Fitting an antibody Fv to an AraC family regulator

The target, an AraC family transcriptional regulator from Pseudomonadota, offers a patch of mostly small or nonpolar helical residues beside a loop carrying an aspartate. A binder must cover that shallow surface without leaving the carboxylate or exposed backbone short of hydrogen bonds. All structures and binding verdicts here come from computation, not experiment.

Target: MLGGPLGPALRQVGLPESHAARIGRATAWIREHYAETLRVADLAALARMSPASFHRHFKAVTTMTPVQFQKQVRLHEARRLLLGAGDVAGVGYAIGYESPSQFSRDYRRLFGAPPGRDGAAIRARLTAEPTLP

Starting Fv: VH: DVQLQESGPSLVKPSQTLSLTCSVTGDSISSDFWSWIRKFPGNRLEYMGYVGIDGYLSYNPSLKSRISITRDTSKNQYYLDLNSVTTEDTATYYCANIPKGYWGQGTLVTVSA VL: DIVLTQSPATLSVTPGNSVSLSCRASQSVLNQLHWYQQKSHESPRLLIKFASTLESGIPSRFSGSGSGTDFTLSINSVETEDFGMYFCQQNLFSPWTFGGGTKLEIK

Folding the sequences together gives this model.
């Protein structure tokens, strides 16, 4: 009967998840859905936490707020799209920005250059170092 | 209320440069992406290029050797120069902010001797 | 270049009937596909942005669906003002491209 792997038996007993594992579920969701509007209450429910507990543990685990974490994910994906010949104007919208000016400001803040200039620099370096994700 | 208005010649001779101006009111051209599009006889639309934030340029590669888009933010205008035109460049030319749906009324430019 | 293939090229319809227009992209453009209407002697008018978002001021009989490579514009109960050209447009990859258009005409 229980001669198989211990995994199913442990799940059946219902061992509690750590707060880090619960936050991991939320960060995984954000990584898969980064372009969508962030709904903190839904993330807290996914982590099986109250909104207040979620904010505290999210910051403790990631060193960021959920909004800051989403922004990081969005902007790194933007950089990846620019490497893949994505159009600068279109990339901002594709990652969930409604304002081109806000996209440019956030991008420059994170990467030190506007997306057009950074995109050109990345493409020029494709033949030298394929180190970008 | 954003308005775009194309201006320039309606007739250009082959081998000359087609030069158009887009005047924008109601929004600043320095904070967004501003495009040129043309519509050929037979209803085919062709994206030509844009000038964007920080003066970033993006051109259709099919036009790259002939096209130049520039801007004057103090006049809130941007410009199209298309060099070495032929009769195949006869089209209605539009300035536009495509993502926001702002379009000028269009100007027909005929290229003929 | 991303090729956007629109079908049918011409669609004849009696006012009051519903229609669907197709746009297929040669590779995924995510949701970066937009729909325009252009009537004779007018500039293009944005109808649907980001595949499915109705532009402000556009009648609710227009709707969009799809993602990736396959997109549909639907018009419920076509009105006489709806006849004209319809174009899809992608802006994810450079250069931005338009479809060849679908002409919607009275039957």
């Amino acid at each position: 009967m229980l001669g198989g792997p211990l995994g199913p038996a442990l799940r059946q007993v219902g061992l509690p998840e750590s707060h880090a594992a619960r936050i991991g579920r939320a960060t995984a969701w954000i990584r898969e859905h980064y372009a969508e509007t962030l709904r903190v209450a839904d993330l807290a429910a996914l982590a099986r936490m109250s909104p207040a507990s979620f904010h505290r543990h999210f910051k403790a685990v990631t060193t960021m707020t959920p909004v800051q974490f989403q922004k990081q994910v969005r902007l790194h994906e933007a950089r990846r799209l620019l490497l893949g010949a994505g159009d600068v104007a279109g990339v901002g919208y594709a990652i969930g920005y409604e304002s081109p000016s806000q996209f440019s400001r956030d991008y420059r803040r994170l990467f030190g250059a506007p997306p057009g200039r950074d995109g050109a620099a990345i493409r020029a370096r494709l033949t030298a170092e394929p180190t970008l994700p | 209320d954003v308005q775009l208005q194309e201006s320039g010649p309606s007739l250009v001779k082959p081998s000359q440069t087609l030069s158009l101006t887009c005047s924008v009111t109601g929004d600043s051209i320095s904070s967004d992406f501003w495009s040129w599009i043309r519509k050929f006889p037979g209803n085919r639309l062709e994206y030509m290029g844009y000038v964007g934030i920080d003066g970033y340029l993006s051109y259709n590669p099919s036009l790259k050797s002939r096209i130049s888009i520039t801007r004057d933010t103090s006049k809130n205008q941007y410009y199209l120069d298309l060099n070495s035109v032929t009769t195949e460049d006869t089209a209605t030319y539009y300035c536009a902010n495509i993502p926001k749906g702002y379009w000028g009324q269009g100007t027909l430019v005929t290229v003929s001797a | 270049d991303i090729v956007l293939t629109q079908s049918p090229a011409t669609l004849s319809v009696t006012p009051g009937n519903s229609v669907s227009l197709s746009c297929r992209a040669s590779q995924s453009v995510l949701n970066q596909l937009h729909w325009y209407q252009q009537k004779s002697h007018e500039s293009p008018r944005l109808l649907i942005k980001f595949a499915s978002t109705l532009e402000s001021g556009i009648p609710s009989r227009f709707s969009g669906s799809g993602s990736g490579t396959d997109f549909t514009l639907s018009i419920n109960s076509v009105e006489t003002e709806d006849f004209g050209m319809y174009f899809c447009q992608q802006n994810l990859f450079s250069p931005w491209t338009f479809g060849g258009g679908t002409k919607l005409e009275i039957k």

HC and LC mark the binder's heavy and light chains, and unmarked residues belong to the target. Numbering runs sequentially along each chain, not by an antibody scheme. Each variant is built on the best design so far, the incumbent.

Variant 1. HC p.Asp54Val joins LC p.Phe50Ile, p.Asn91Leu and p.Phe93Asp. HC Asp54 grazes Ser104 and Pro114, and LC Asn91 grazes Asp87 and Gly90. LC Phe50 rests on Tyr93, and LC Phe93 on Ala85 and Gly86. Of the two designs, the incumbent is predicted to bind far better. The variant cannot be placed reliably, but losing two rings and adding a carboxylate near Asp87 are plausible costs.

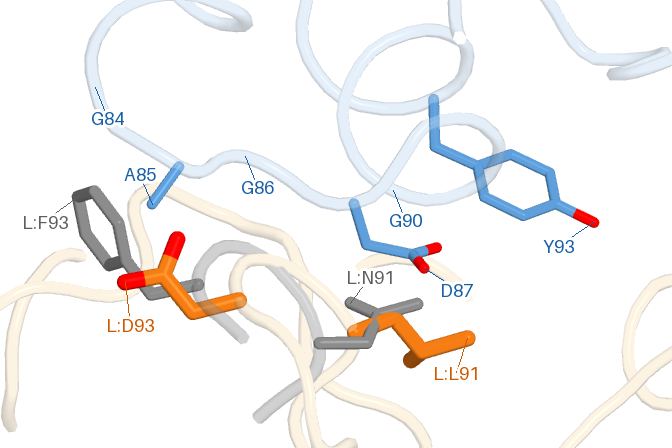
LC p.Phe93Asp and p.Asn91Leu near Ala85, Gly86, Asp87 and Gly90, with old side chains gray, new ones orange and target residues blue. These views use one predicted model apiece and draw its polar contacts as dashes; a bond that most other predictions lack is treated as absent in the text.

Variant 2. HC p.Ser31Leu, p.Tyr50Phe and p.Tyr56His accompany LC p.Phe93Pro. HC Ser31 hydrogen-bonds to Ser101 through its backbone, HC Tyr56 covers Val88 and Gly116, and LC Phe93 covers Ala85 and Gly86. HC Tyr50 packs against and hydrogen-bonds to both Asp87 and Ala89, the latter at its backbone. The computed effect on binding is strongly unfavorable. No dependable pose emerges, though the missing HC Tyr50 hydroxyl is one suspect.

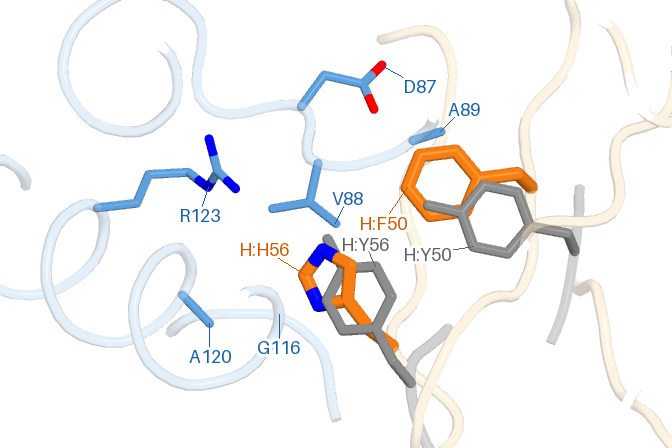
HC p.Tyr50Phe and p.Tyr56His near Asp87, Val88, Ala89 and Gly116.

Variant 3. HC p.Phe33Tyr alters a ring lying on Val88, Ala89 and Pro100, while HC p.Asp54Glu lengthens an acid that scarcely reaches the target. The variant is expected to associate more readily and becomes the incumbent. HC Tyr33 keeps Ala89 and Pro100, and HC Glu54 forms a salt bridge with Arg108. The extra reach may help, but the two effects cannot be separated.

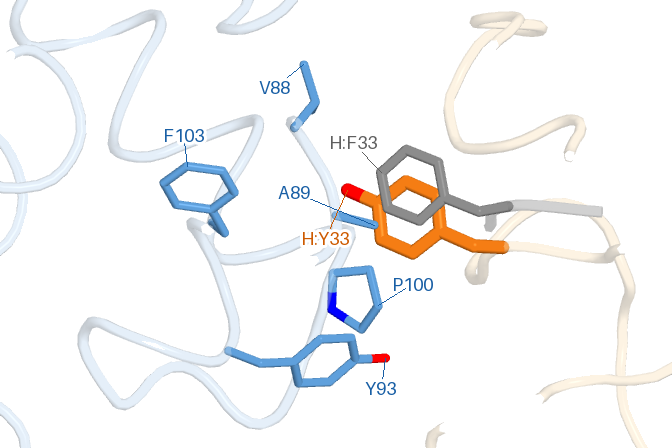
HC p.Phe33Tyr beside Val88, Ala89 and Pro100.

Variant 4. HC p.Tyr33Trp enlarges the ring on Ala89 and Pro100, and HC p.Tyr50Asn shortens the partner of Asp87 and Ala89. The incumbent is the better predicted binder. HC Trp33 adds Val88 and LC Ser94 settles against Asp87, but HC Asn50 makes no lasting contact. Asparagine is probably too short to replace tyrosine here.

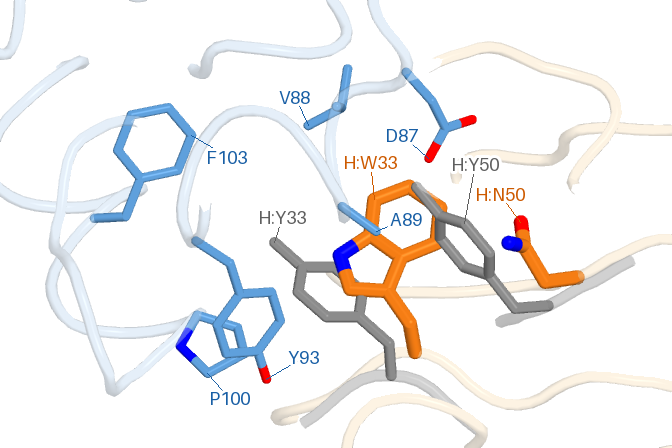
HC p.Tyr33Trp and p.Tyr50Asn near Asp87, Val88, Ala89 and Pro100.

Variant 5. HC p.Tyr33Ser removes that same ring, and LC p.Ser94Gly trims a residue brushing Ala85 and Asp87. The modelled call is unfavorable. HC Ser33 only skims Ala89 and Tyr93, LC Gly94 stays marginal, and the Arg108 salt bridge disappears. HC Asp32 gains contacts with Tyr93 and Pro100, apparently too little compensation.

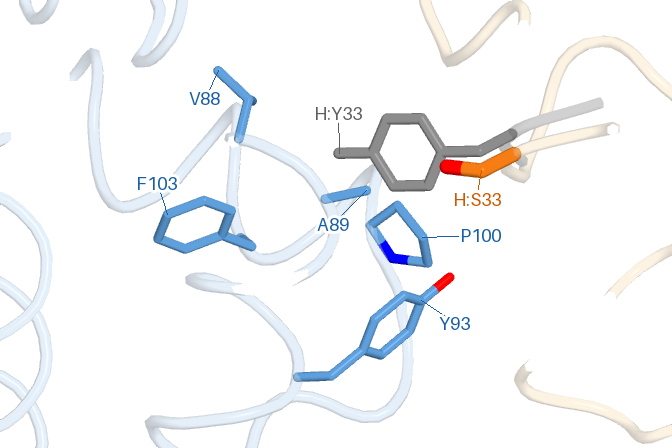
HC p.Tyr33Ser near Ala89, Tyr93 and Pro100.

Variant 6. HC p.Tyr56Gly and p.Pro99Arg join LC p.Gln32Arg and p.Leu92Tyr. HC Tyr56 touches Val88 and Gly116, HC Pro99 touches Tyr93, and LC Gln32 touches Ala94. LC Leu92 lies on Val91 and shares a backbone hydrogen bond with Asp87. Predicted association is far weaker than the incumbent's. The pose is uncertain, but deleting a ring while crowding a nonpolar helix with arginines could explain the loss.

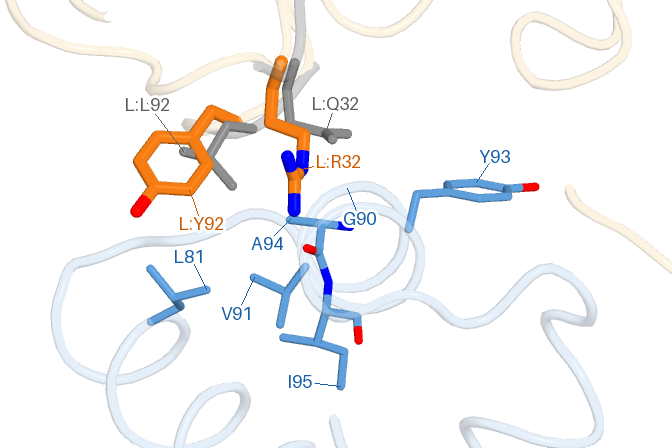
LC p.Leu92Tyr and p.Gln32Arg, overlaid on the incumbent's pose, near Val91, Tyr93 and Ala94.

Variant 7. HC p.Tyr50Met and p.Tyr56Met replace the rings over Asp87, Val88, Ala89 and Gly116, while LC p.Phe93Glu replaces the one over Ala85 and Gly86. The prediction favors the incumbent by a wide margin. No trustworthy pose results. Methionine cannot reproduce the hydroxyl's bonds, and glutamate may repel Asp87.

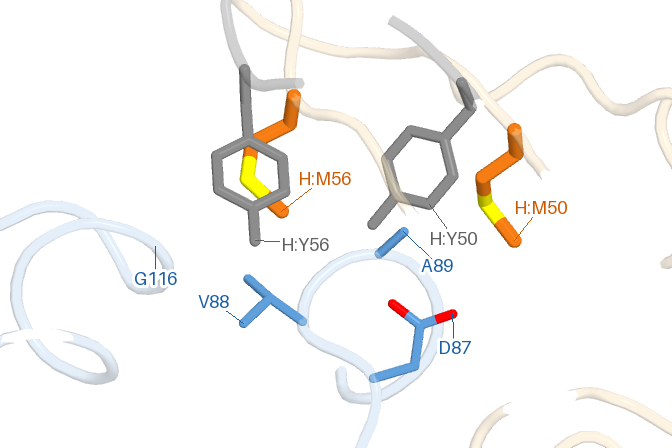
HC p.Tyr50Met and p.Tyr56Met near Asp87, Val88, Ala89 and Gly116.

Variant 8. HC p.Pro99Lys changes a contact with Tyr93, LC p.Asn91His a faint one with Asp87 and Gly90, and LC p.Leu92Ala the side chain on Val91. The computed effect is unfavorable. HC Lys99 keeps Tyr93 and bonds to the Ala89 backbone, while LC His91 remains marginal. LC Ala92 retains its backbone bond but loses Val91, and HC Glu54 trades Arg108 for Pro114. These losses presumably outweigh the new bond.

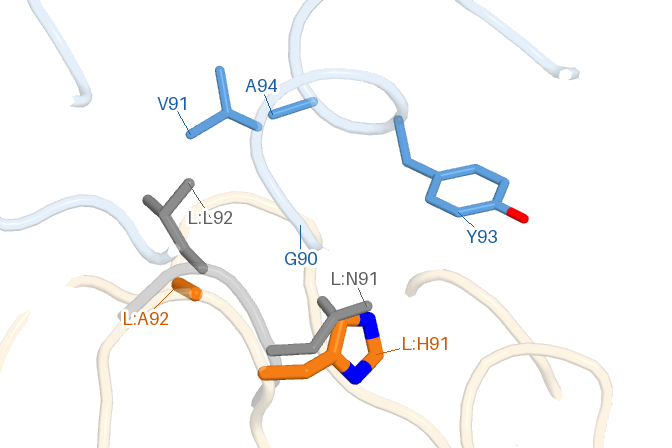
LC p.Leu92Ala and p.Asn91His near Gly90, Val91 and Ala94.

Variant 9. HC p.Tyr50Phe removes the hydroxyl serving Asp87 and Ala89, and HC p.Pro99Met replaces the proline against Tyr93. The variant is expected to associate far less readily. Both new residues preserve the packing, and LC Ser94 leans on Asp87, yet both hydrogen bonds from HC position 50 vanish. Covering a carboxylate without bonding to it is probably costly, although the methionine may share the blame.

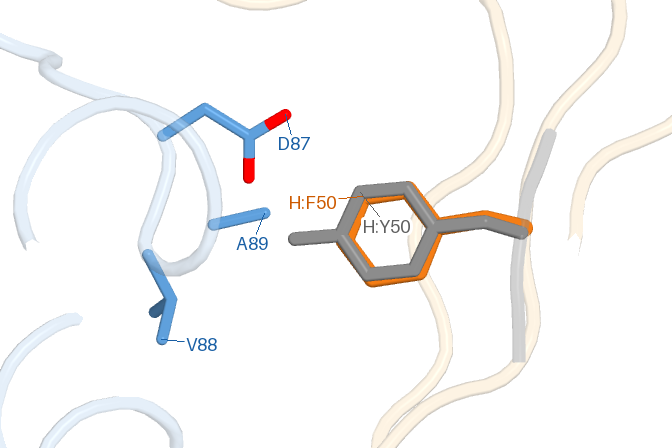
HC p.Tyr50Phe beside Asp87, Val88 and Ala89.

Variant 10. HC p.Tyr33Leu replaces the ring on Ala89 and Pro100, and HC p.Ile53Glu puts charge where isoleucine meets Pro100 and Ser101. The incumbent remains the stronger predicted binder. HC Leu33 touches Tyr93 and Pro100, HC Glu53 bonds to Ser101, and LC Gln32 bonds to the Gly90 backbone. However, HC Leu33 and LC Trp96 both miss Ala89, and the Arg108 bridge breaks. Thinner nonpolar packing likely contributes.

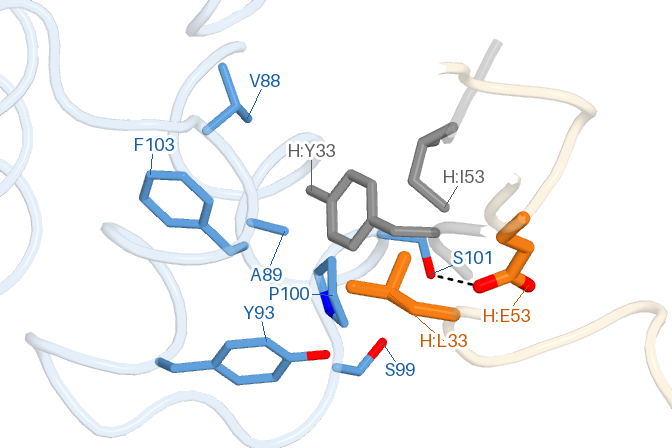
HC p.Tyr33Leu and p.Ile53Glu near Ala89, Tyr93, Pro100 and Ser101.

Variant 11. HC p.Ile53Phe enlarges the residue on Pro100 and Ser101, and LC p.Leu92Pro stiffens the one meeting Asp87 and Val91. The modelled call is strongly unfavorable. HC Phe53 shifts to Ser101 and Ser104, while LC Pro92 keeps the backbone bond and packs against Gly90, Val91 and Ala94. Its neighbors gain contacts too, though LC Phe93 leaves Gly86. The contacts do not explain so large a drop.

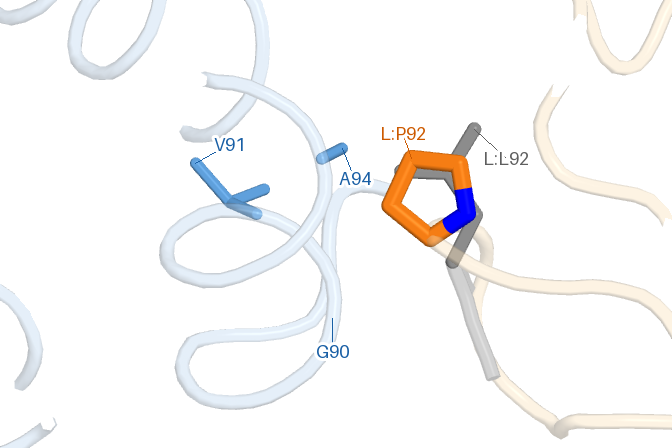
LC p.Leu92Pro beside Gly90, Val91 and Ala94.

Variant 12. HC p.Ile53Val trims the residue on Pro100 and Ser101, and HC p.Glu54Asp shortens the partner of Arg108. LC p.Asn91Leu and p.Ser94Thr change residues that merely brush the Ala85 to Gly90 stretch. This variant is predicted to associate more readily and takes over as incumbent. HC Val53 keeps Pro100, LC Leu91 stays marginal, and LC Thr94 gains a backbone-to-backbone hydrogen bond with Ala85. That bond may help, and the salt bridge, now gone, appears dispensable.

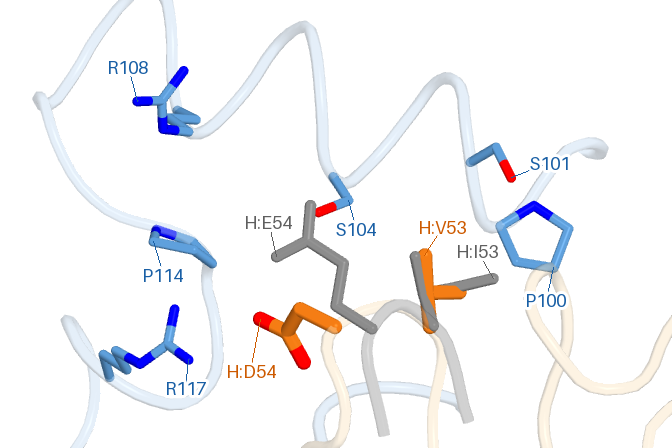
HC p.Ile53Val and p.Glu54Asp near Pro100, Ser101, Arg108 and Pro114.

Variant 13. HC p.Ser31Asp joins LC p.Phe50Leu, p.Leu92Phe and p.Phe93Ile. HC Ser31 now only grazes Ser101, while the three LC residues rest on Tyr93, Val91 and Gly86, respectively. The incumbent is computed to bind far better. HC Asp31 meets Ser101 and LC Phe92 moves onto Gly86, but LC Leu50 and Ile93 largely disengage. Hydrogen bonds from LC Trp96 to Asp87 and HC Tyr50 to Ala89 also disappear, suggesting that the central network has loosened.

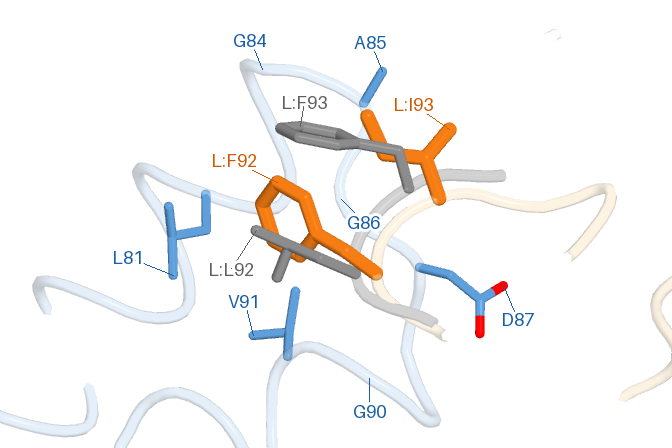
LC p.Leu92Phe and p.Phe93Ile near Ala85, Gly86, Asp87 and Val91.

Variant 14. LC p.Leu30Arg, p.Asn31Lys and p.Phe93Trp replace, respectively, a residue skimming Ala94, one without lasting contact, and the ring on Gly86. The predicted effect is favorable, and the variant becomes the incumbent. LC Arg30 forms a salt bridge with Glu77, hydrogen-bonds to Tyr34 and packs against Leu81. LC Trp93 spreads across Gly84, Ala85 and Gly86, while LC Lys31 stays unengaged. LC Gln32 exchanges Tyr93 packing for a bond to the Gly90 backbone. The arginine's reach and the broader ring may both contribute.

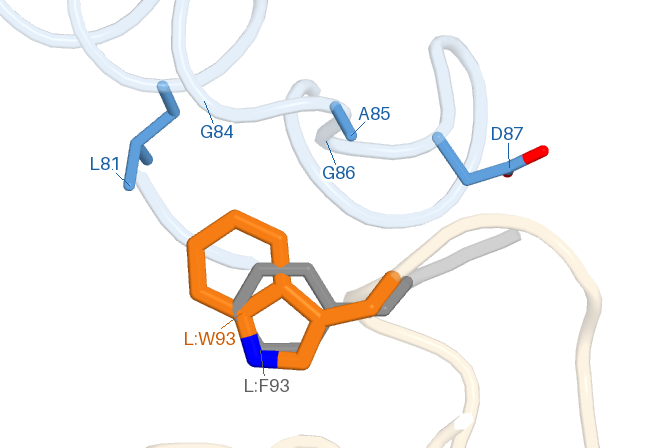
LC p.Phe93Trp beside Gly84, Ala85 and Gly86.

Variant 14 is the best overall, with a confidently modelled interface and far better predicted binding than the start. It carries HC p.Phe33Tyr and p.Ile53Val, plus LC p.Leu30Arg, p.Asn31Lys, p.Asn91Leu, p.Phe93Trp and p.Ser94Thr.

Final Fv: VH: DVQLQESGPSLVKPSQTLSLTCSVTGDSISSDYWSWIRKFPGNRLEYMGYVGVDGYLSYNPSLKSRISITRDTSKNQYYLDLNSVTTEDTATYYCANIPKGYWGQGTLVTVSA VL: DIVLTQSPATLSVTPGNSVSLSCRASQSVRKQLHWYQQKSHESPRLLIKFASTLESGIPSRFSGSGSGTDFTLSINSVETEDFGMYFCQQLLWTPWTFGGGTKLEIK

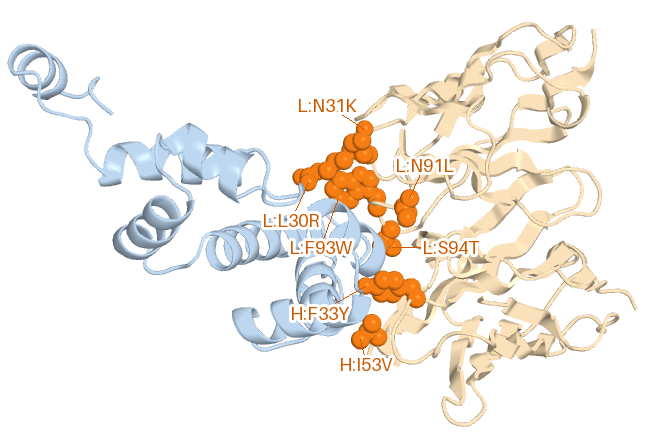
The final complex, with the target pale blue, the binder pale orange and side chains differing from the start as orange spheres.

No substitution is tested alone, so lessons about single positions remain inferences. The predictions favor surrounding Asp87 with hydrogen bonds from HC Tyr50, LC Trp96 and the LC Leu92 backbone. They favor aromatic rings over the shallow surfaces: HC Tyr33 on Ala89 and Pro100, HC Tyr56 on Val88 and Gly116, LC Phe50 on Tyr93, and LC Trp93 on Gly84 to Gly86. Nonpolar HC Val53, HC Pro99 and LC Leu92 suit Pro100, Tyr93 and Val91, respectively. At the rim, LC Arg30 complements Glu77 and the LC Thr94 backbone pairs with Ala85. The changes to avoid, by these predictions, are replacing HC Tyr50, swapping the contact rings for nonaromatic residues, and placing an acid at LC position 93 near Asp87.